Designing a minibinder against a DinB family protein

The binder covers a mostly helical surface of a DinB family protein from an Acidimicrobiales bacterium, formed by the start of the target chain and a helix near its end. The surface is rich in arginine, with hydrophobic patches among the charges. Both the structures and the effects described here come from computation, not from experiment.

The target sequence is MSDRYSKLAPRDLVITMRSLSRRFDEALGPVRSDPERFARRDELIDGASLTGHVEGLARHLGLLEQEIFKLTSEGDPVINGEALASTPPPAAVDRSIGLDAAQAALAASADAIGTRLDGVSSEQWSFRAPASNGIKVMLADVAQHAARVGAEGLRETQRLIDRI

The 89-residue starting binder is MSADEIDKEEYIEEVSERLGLTEENREVLERKLDEFSPDGKGIDVSKFRRYLASGEVDDDPDLSSELRFNFEDLLIALAELLSRRRRRQ

Here is the predicted structure of the unmutated complex.
């Protein structure tokens, strides 16, 4: 995996997380304004739909939001390893909340992560806690992963948009 | 070059290599960067970061949609060049 995000300073991770709402708005705007493309938002392409992909991203960033909250507020947190996965778990089709709600949830989690990280002290950035698999993780690494999930998720979102 | 500056041309090349920028988008990037480069050579890193952190990028008429879409690459290129400078010192 390319470690494109390993050189980002804490303030750059905050900036990245806070940028996601506007960037998703820009990417999805053309879909909303084109009735034919919007009608295909749930069409499966290689096993994934635009809606399902955005729902998965929202869920993944939501998990990361929870773990970042734990790392910044609890004395002895144990990190849910599901949040550290490279891909989100698949969403069940019968529990879809729809593209608009998924995008709103994604933006809320990204903004919440950015706001929480903006308040983190320099000492807290190096704080380490065990993950559920026993490996210790650092808050900075979890924050870097959140930025990766969001930014790479945006690129996959655009790829799906281009195919519909 | 001061500790809070990076070379403008080097930055443009780094972003261009990462994104495969067209000549048009290279010119767009250069014109934007001139706003943060009083001498035309060095980019003021603090000012540029503040611009990137602001809401201005969302509807900046002087920036292309490709550059806005690839926002994190602007930050990654900046971090890469600052890292290279530190290694030289």
């Amino acid at each position: 995996m390319s470690d494109r995000y390993s050189k980002l300073a804490p303030r750059d991770l905050v900036i990245t997380m806070r940028s996601l709402s506007r960037r998703f708005d820009e990417a999805l705007g053309p879909v909303r304004s084109d009735p034919e493309r919007f009608a295909r938002r749930d069409e499966l392409i290689d096993g994934a739909s635009l809606t399902g992909h955005v729902e998965g991203l929202a869920r993944h960033l939501g998990l990361l939001e929870q773990e970042i909250f734990k790392l910044t507020s609890e004395g002895d947190p144990v990190i849910n390893g599901e949040a550290l996965a490279s891909t989100p778990p698949p969403a069940a089709v019968d529990r879809s909340i729809g593209l608009d709600a998924a995008q709103a949830a994604l933006a809320a989690s990204a903004d919440a992560i950015g706001t929480r990280l903006d308040g983190v002290s320099s000492e807290q950035w190096s704080f380490r806690a065990p993950a559920s698999n026993g490996i210790k993780v650092m808050l900075a690494d979890v924050a870097q992963h959140a930025a990766r999930v969001g930014a790479e998720g945006l690129r996959e979102t655009q790829r799906l948009i281009d195919r519909i | 070059m001061s500790a809070d500056e990076i070379d403008k041309e080097e930055y443009i090349e780094e972003v261009s290599e990462r994104l495969g920028l067209t000549e048009e988008n290279r010119e767009v990037l250069e014109r934007k960067l001139d706003e943060f480069s009083p001498d035309g050579k060095g980019i003021d890193v603090s000012k540029f970061r503040r611009y990137l952190a602001s809401g201005e990028v969302d509807d900046d008429p002087d920036l292309s949609s490709e550059l806005r879409f690839n926002f994190e690459d602007l930050l990654i290129a900046l971090a890469e060049l600052l890292s290279r400078r530190r290694r030289r010192q």

The binder's sixth helix runs along target Arg4, Lys7, Leu8, Arg23 and Arg155, while its third helix meets target Arg11, Asp12 and Ile15. Each step mutates the template, meaning the best design so far, and is compared with it.

With D58G+F71K, predicted binding to the target gets much worse. Binder Asp58 forms a salt bridge with target Arg22, and binder Phe71 rests against target Ile15, Ser19 and Arg23. The variant cannot be placed reliably. Losing an acid while adding a lysine beside arginines may be costly, though the mutations cannot be judged separately.

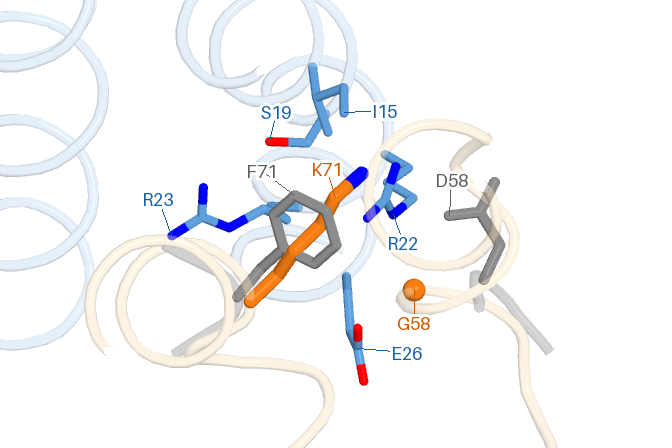
F71K and D58G are overlaid on the earlier pose near target Ile15, Arg22 and Arg23, with old side chains gray, new ones orange and target residues blue. Only one of the repeated predictions is pictured each time, with dashes for its possible hydrogen bonds; only those that persist from model to model count as bonds in the text.

R50D+F71L, compared with the template, is predicted to enhance affinity. Binder Arg50 has no lasting contact, whereas Asp50 forms a salt bridge with target Arg11. Leu71 keeps the phenylalanine's contact with target Arg23 but gives up Ile15 and Ser19. The new charge pairing is a plausible source of the gain, though it is not tested alone. Both mutations enter the template.

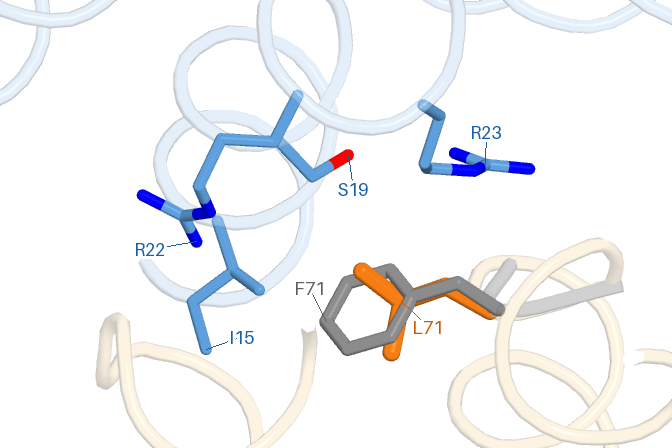
F71L is shown with target Ile15, Ser19, Arg22 and Arg23.

If V57I+A79G+E80K is applied, binding is expected to drop sharply. Binder Val57 has no regular partner, but Ala79 touches target Lys7 and Glu80 pairs with its charge. No dependable complex emerges. Lys80 would put like charges together, and glycine tends to loosen a helix, so both may contribute.

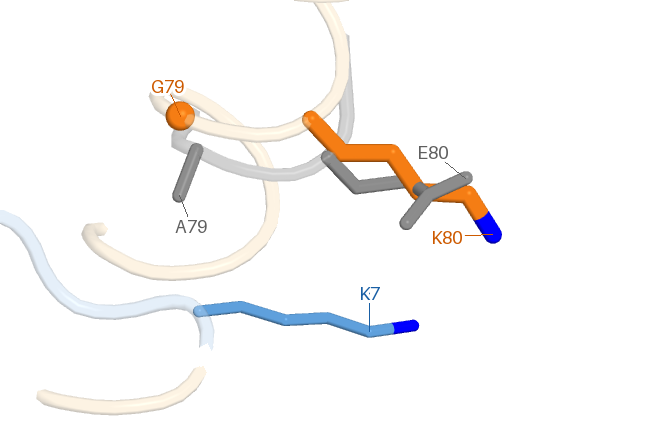
A79G and E80K are shown with target Lys7.

When it comes to R18E+F69Y, modelled binding gets worse. Binder Glu18 replaces a like-charge encounter with target Arg4 by a salt bridge. Tyr69 keeps the backbone hydrogen bond to target Arg23 and the contacts with Leu154 and Gln158, adds a hydrogen bond to Gln158, and trades contact with Arg155 for Ala27. These mostly attractive changes do not explain the decline.

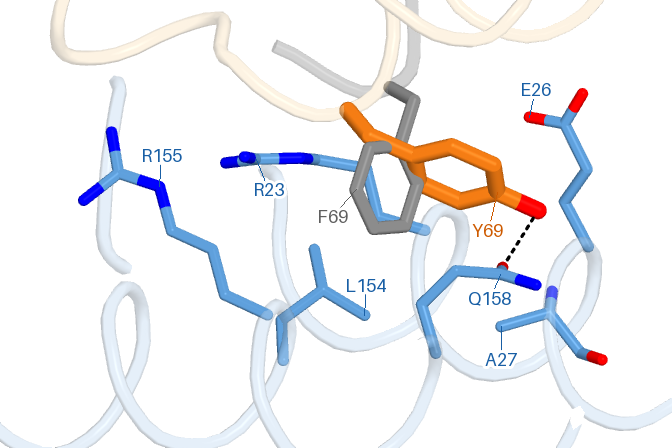
F69Y is shown with target Arg23, Ala27, Leu154, Arg155 and Gln158.

R18W+D58Q+L71Q is predicted to reduce affinity greatly. The binder sheds the arginine near target Arg4, but also loses its charge pairing with target Arg22 and makes the side chain against target Arg23 polar. The model finds no trustworthy arrangement, so the cause remains open.

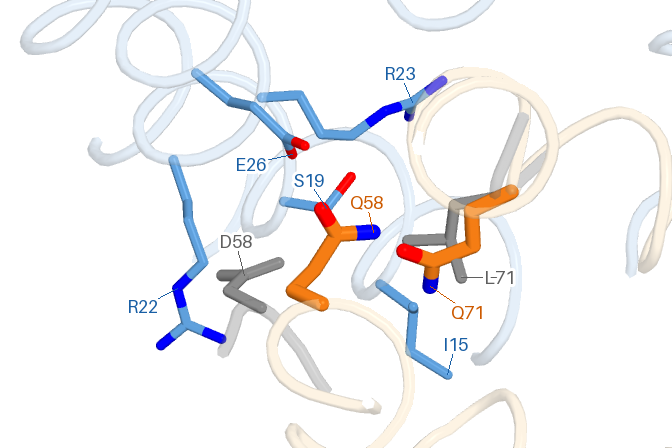
D58Q and L71Q are shown with target Ile15, Ser19, Arg22 and Arg23.

If the binder takes R49H+V57E+F69E, predicted binding goes down. Binder His49 swaps the arginine's salt bridge to target Asp12 for hydrogen bonds to Arg11 and Asp12, and touches Ile15. Glu57 lands near the like-charged target Glu26. Glu69 only grazes the target, giving up the ring's contact with Leu154, and binder Asp58 loses target Arg22. Repulsion and lost hydrophobic contact probably outweigh small gains along the sixth helix.

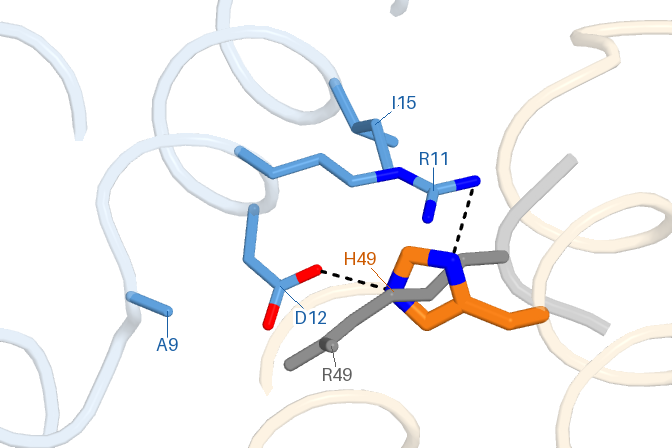
R49H is shown with target Arg11, Asp12 and Ile15.

With F69I+N70Y+I76N, computed binding gets far worse. In the template, binder Phe69 covers target Leu154, Asn70 hydrogen-bonds to target Arg155, and Ile76 lies against target Arg4 and Leu8. The variant has no credible binding mode. Asparagine seems a poor match for a leucine and the carbon chain of an arginine, but all of these sites change together.

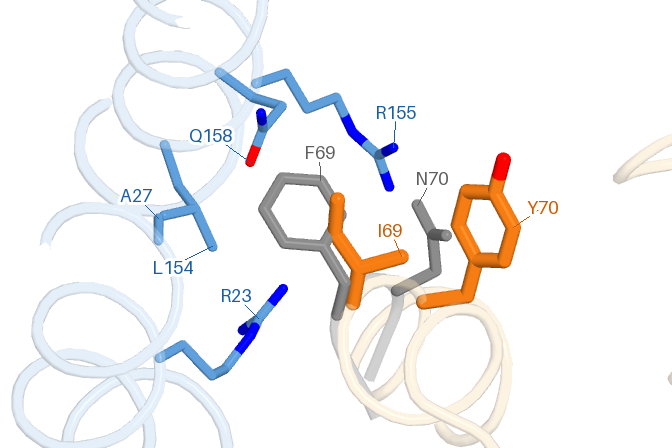
F69I and N70Y are overlaid on the earlier pose near target Arg23, Leu154, Arg155 and Gln158.

V28K+R31K, relative to the template, is predicted to enhance affinity. Both positions lie in the binder's second helix, and neither contacts the target consistently before or after. The contacts offer no explanation, although an indirect effect on the binder's fold is possible. Both lysines are carried forward.

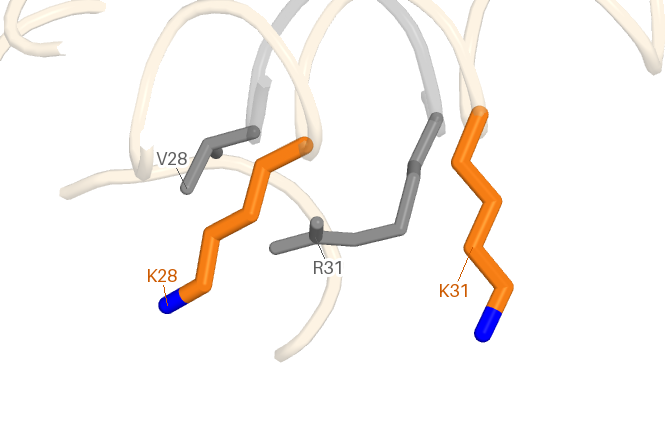
V28K and R31K are shown with no target residue close enough to draw.

If R18E+F69Y is applied to this updated template, binding is expected to fall steeply. Binder Glu18 again pairs with target Arg4, and Leu52 gains a backbone hydrogen bond to target Arg22. Tyr69 still reaches target Arg23 and Gln158, but this time loses Leu154. That loss may contribute, though it cannot be the whole story, since the same mutations fare poorly earlier with Leu154 still in contact.

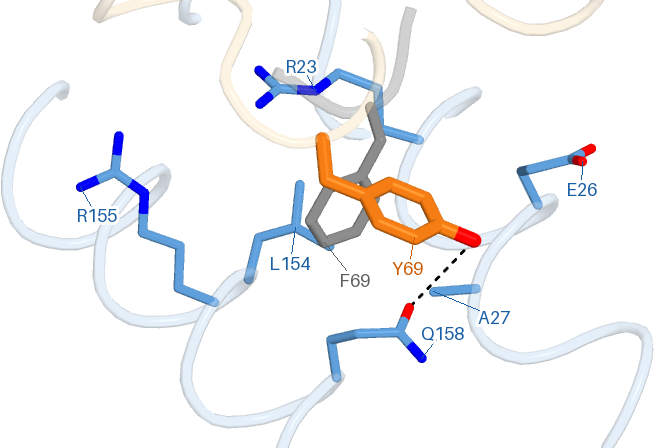
F69Y is shown with target Arg23, Leu154, Arg155 and Gln158.

As for R49F+V57L+N70A, predicted binding gets much worse. Binder Arg49 pairs with target Asp12 and touches Ile15, Val57 now leans on target Arg22, and Asn70 bonds to target Arg155. The variant does not settle convincingly on the target. Neither phenylalanine nor alanine can supply the polar interaction it replaces, which is a likely reason.

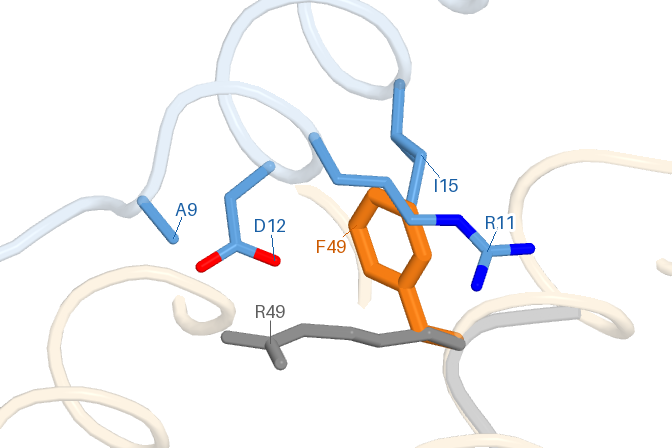
R49F is overlaid on the earlier pose near target Arg11, Asp12 and Ile15.

F69E+L71W+E72W is predicted to reduce affinity. The binder shifts, with Trp71 spreading over target Thr16, Arg23, Ala151 and Leu154, and Trp72 reaching target Leu8, Ala147, Arg148 and Ala151. However, the salt bridges from binder Glu72 to target Arg23 and Arg155 vanish, as does the one from binder Arg68 to target Glu26. Glu69 leaves target Leu154 and sits near the like-charged target Asp162. The added bulk apparently fails to make up for poorer charge matching.

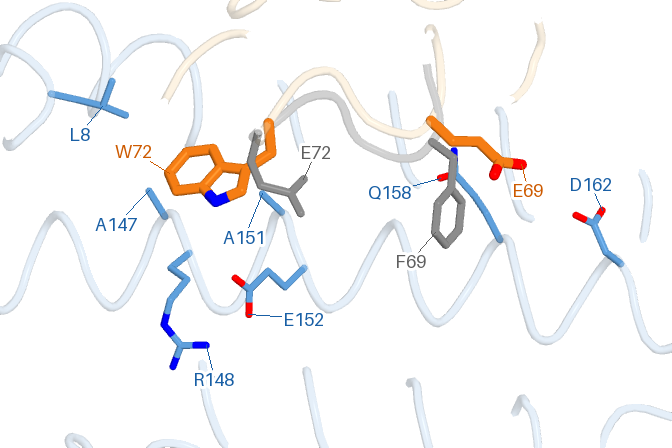
E72W and F69E are shown with target Leu8, Arg148, Ala151 and Asp162, the old binder laid onto the new pose.

If F69Y+N70S is introduced, modelled binding goes down a long way. Binder Tyr69 retains only target Gln158, losing Leu154 and the backbone bond to Arg23. Ser70, shorter than asparagine, no longer holds target Arg155, and binder Arg68 parts from target Glu26. The neighbouring mutations seem to loosen this whole stretch of the binder.

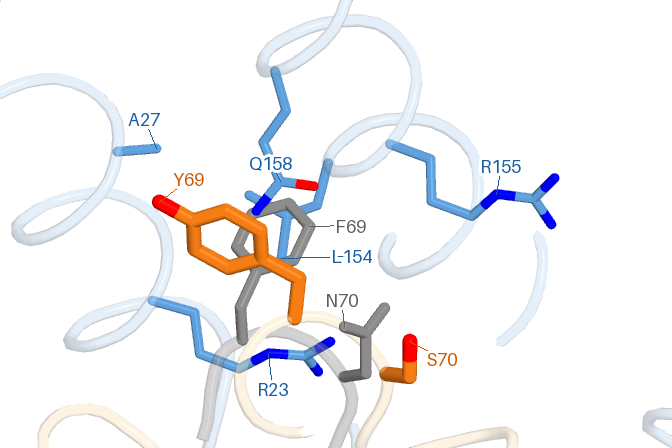
F69Y and N70S are shown with target Arg23, Leu154, Arg155 and Gln158.

When it comes to D50Y+I76L, computed binding gets far worse. Binder Tyr50 abandons the salt bridge to target Arg11, and binder Arg49 now sits close to that same positive charge. Leu76 touches target Arg4 and Leu8 just as isoleucine does, and binder Leu52 gains a backbone bond to target Arg22. The lost acid is the likelier cause, though a subtler misfit of the leucine is possible.

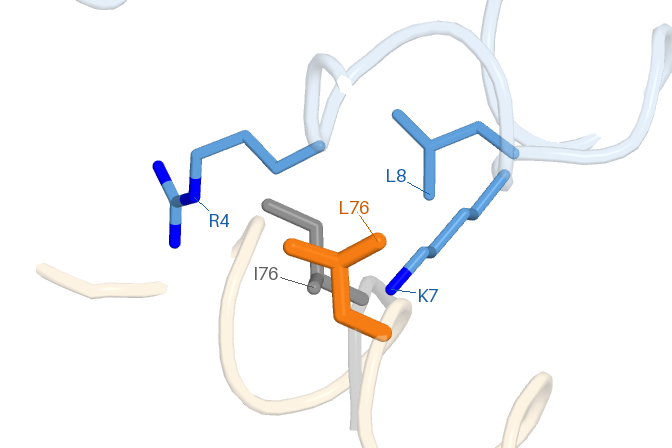
I76L is shown with target Arg4, Lys7 and Leu8.

A53L+E72R+I76N, set against the template, is predicted to weaken affinity severely. Binder Ala53 fits against target Ile15, Glu72 bridges target Arg23 and Arg155, and Ile76 covers target Leu8. No reliable complex is found. Arg72 would face the arginines that the acid attracts, while Leu53 may crowd its site and Asn76 removes hydrophobic surface.

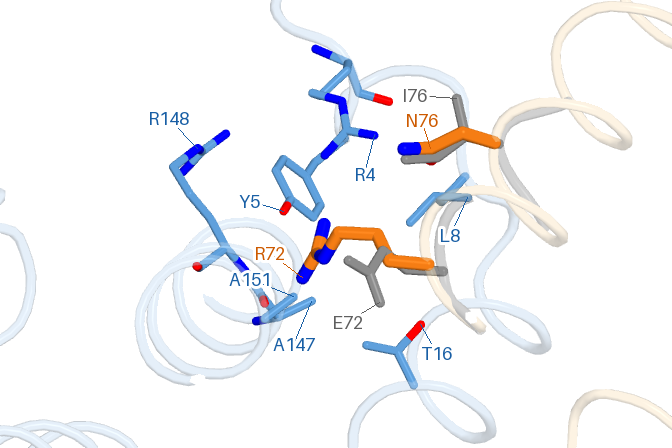
E72R and I76N are overlaid on the earlier pose near target Arg4, Leu8, Arg148 and Ala151.

If R68S+L71M is applied, predicted binding declines. Binder Arg68 makes a salt bridge to target Glu26 and a backbone hydrogen bond to target Arg23, while Ser68 hardly reaches either. Met71 touches target Ile15 and Ser19 instead of Arg23. The weaker hold around Arg23 may matter, but neither mutation is isolated.

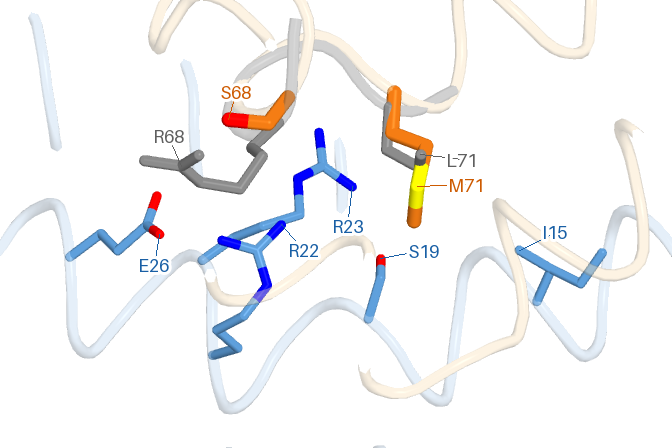
L71M and R68S are shown with target Ile15, Ser19, Arg23 and Glu26.

With I76E+A79F+E80Y, modelled binding gets much worse. The mutations place a charge against target Leu8, enlarge the small binder residue beside target Lys7, and remove the salt bridge to that lysine. The variant's position on the target is uncertain, so crowding and a badly placed charge are only plausible explanations.

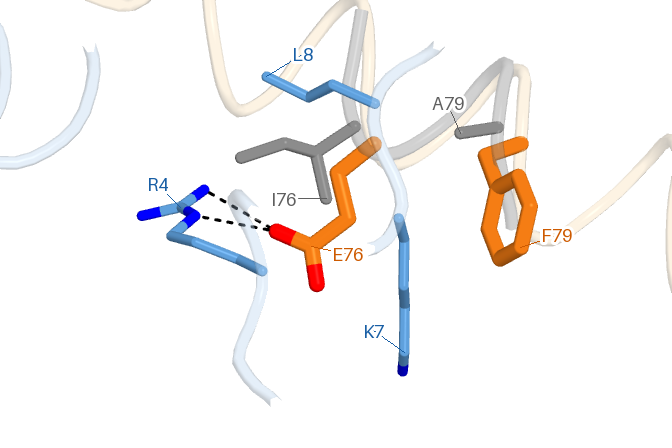
I76E and A79F are shown with target Arg4, Lys7 and Leu8.

D58G+E72D+I76F, compared with the template, is predicted to enhance affinity. Binder Phe76 keeps target Arg4 and Leu8 and adds Tyr5, suggesting that a ring fills this patch more fully. Asp72 leaves target Ala151 but preserves the salt bridges to Arg23 and Arg155. Gly58 gives up the pairing with target Arg22, which now takes a backbone hydrogen bond from binder Arg68.

Elsewhere, binder Leu52 gains target Ile15 and binder Arg18 no longer crowds target Arg4, while binder Arg68 and Leu71 lose target Glu26 and Arg23, respectively. The credit belongs to the combination, which enters the template. Its success also points to F71K as the likelier problem in the first step.

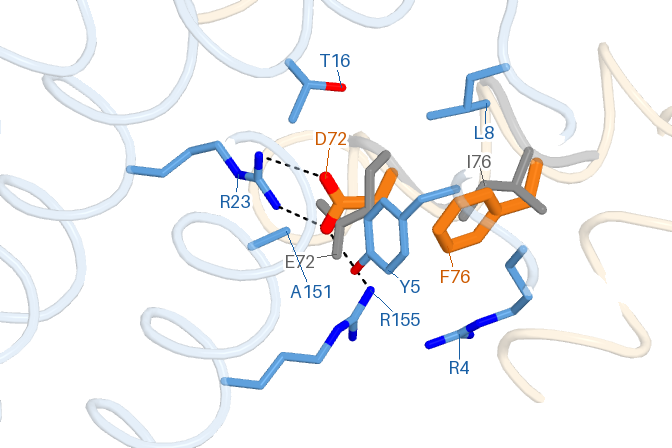
E72D and I76F are shown with target Arg4, Tyr5, Leu8, Arg23 and Arg155.

If L52K+A79E is applied, binding is expected to drop sharply. Binder Leu52 rests on target Ile15 and Ala79 on target Lys7. Both close nonpolar contacts become charged, and the variant has no convincing placement. A glutamate might be expected to suit a lysine, but any such benefit does not rescue this pair.

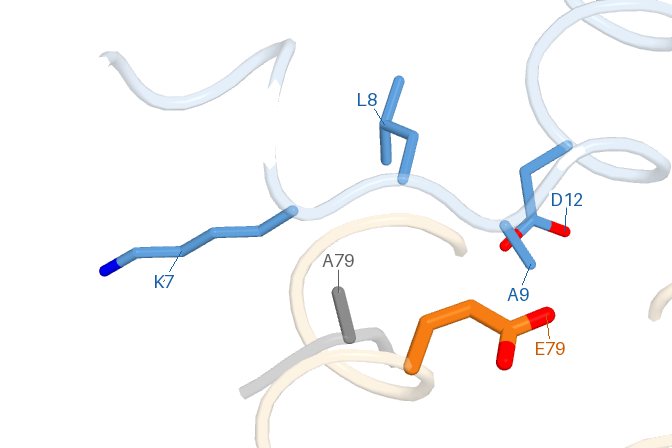
A79E is overlaid on the earlier pose near target Lys7, Leu8 and Asp12.

The best design carries V28K+R31K+R50D+D58G+F71L+E72D+I76F. It is predicted to bind far better than the starting binder, and its interface is modelled with confidence.

Its sequence is MSADEIDKEEYIEEVSERLGLTEENREKLEKKLDEFSPDGKGIDVSKFRDYLASGEVGDDPDLSSELRFNLDDLLFALAELLSRRRRRQ

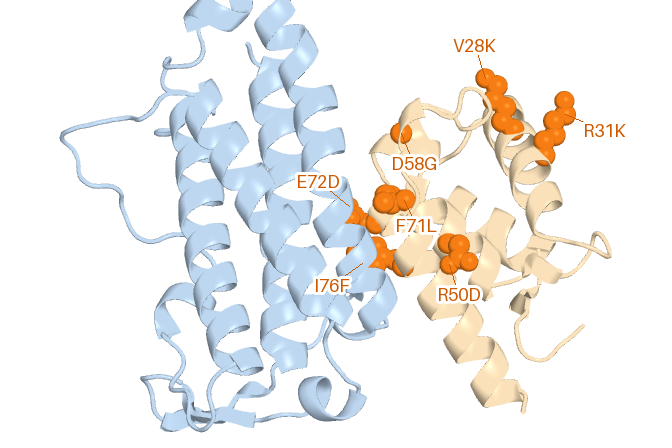
The final complex is shown with the target pale blue, the binder pale orange, and side chains that differ from the start as orange spheres.

The predictions favor a binder that meets this target's arginines with well-placed acids: Asp50 for target Arg11, Asp72 for target Arg23 and Arg155, and Asp73 for Arg155. Binder Asn70 adds a hydrogen bond to Arg155, and binder Arg49 answers target Asp12. Between the charges, the predictions favor nonpolar side chains: Phe76 over target Arg4, Tyr5 and Leu8, Phe69 on target Leu154, Leu52, Ala53 and Leu75 around target Ile15, and a small Ala79 beside target Lys7. The binder's backbone at Arg68 and Phe69 bonds to target Arg22 and Arg23.

The predictions disfavor removing the acids at binder positions 50 and 72, replacing Phe69 or Asn70, putting polar or charged side chains at 52, 71 or 76, and changing Ala79. Not every salt bridge helps, since the best design does without those to target Arg22 and Glu26, and adding one to target Arg4 comes with no predicted gain. Because every step combines mutations, and binder Asp73 and Leu75 are never varied, these preferences remain inferences.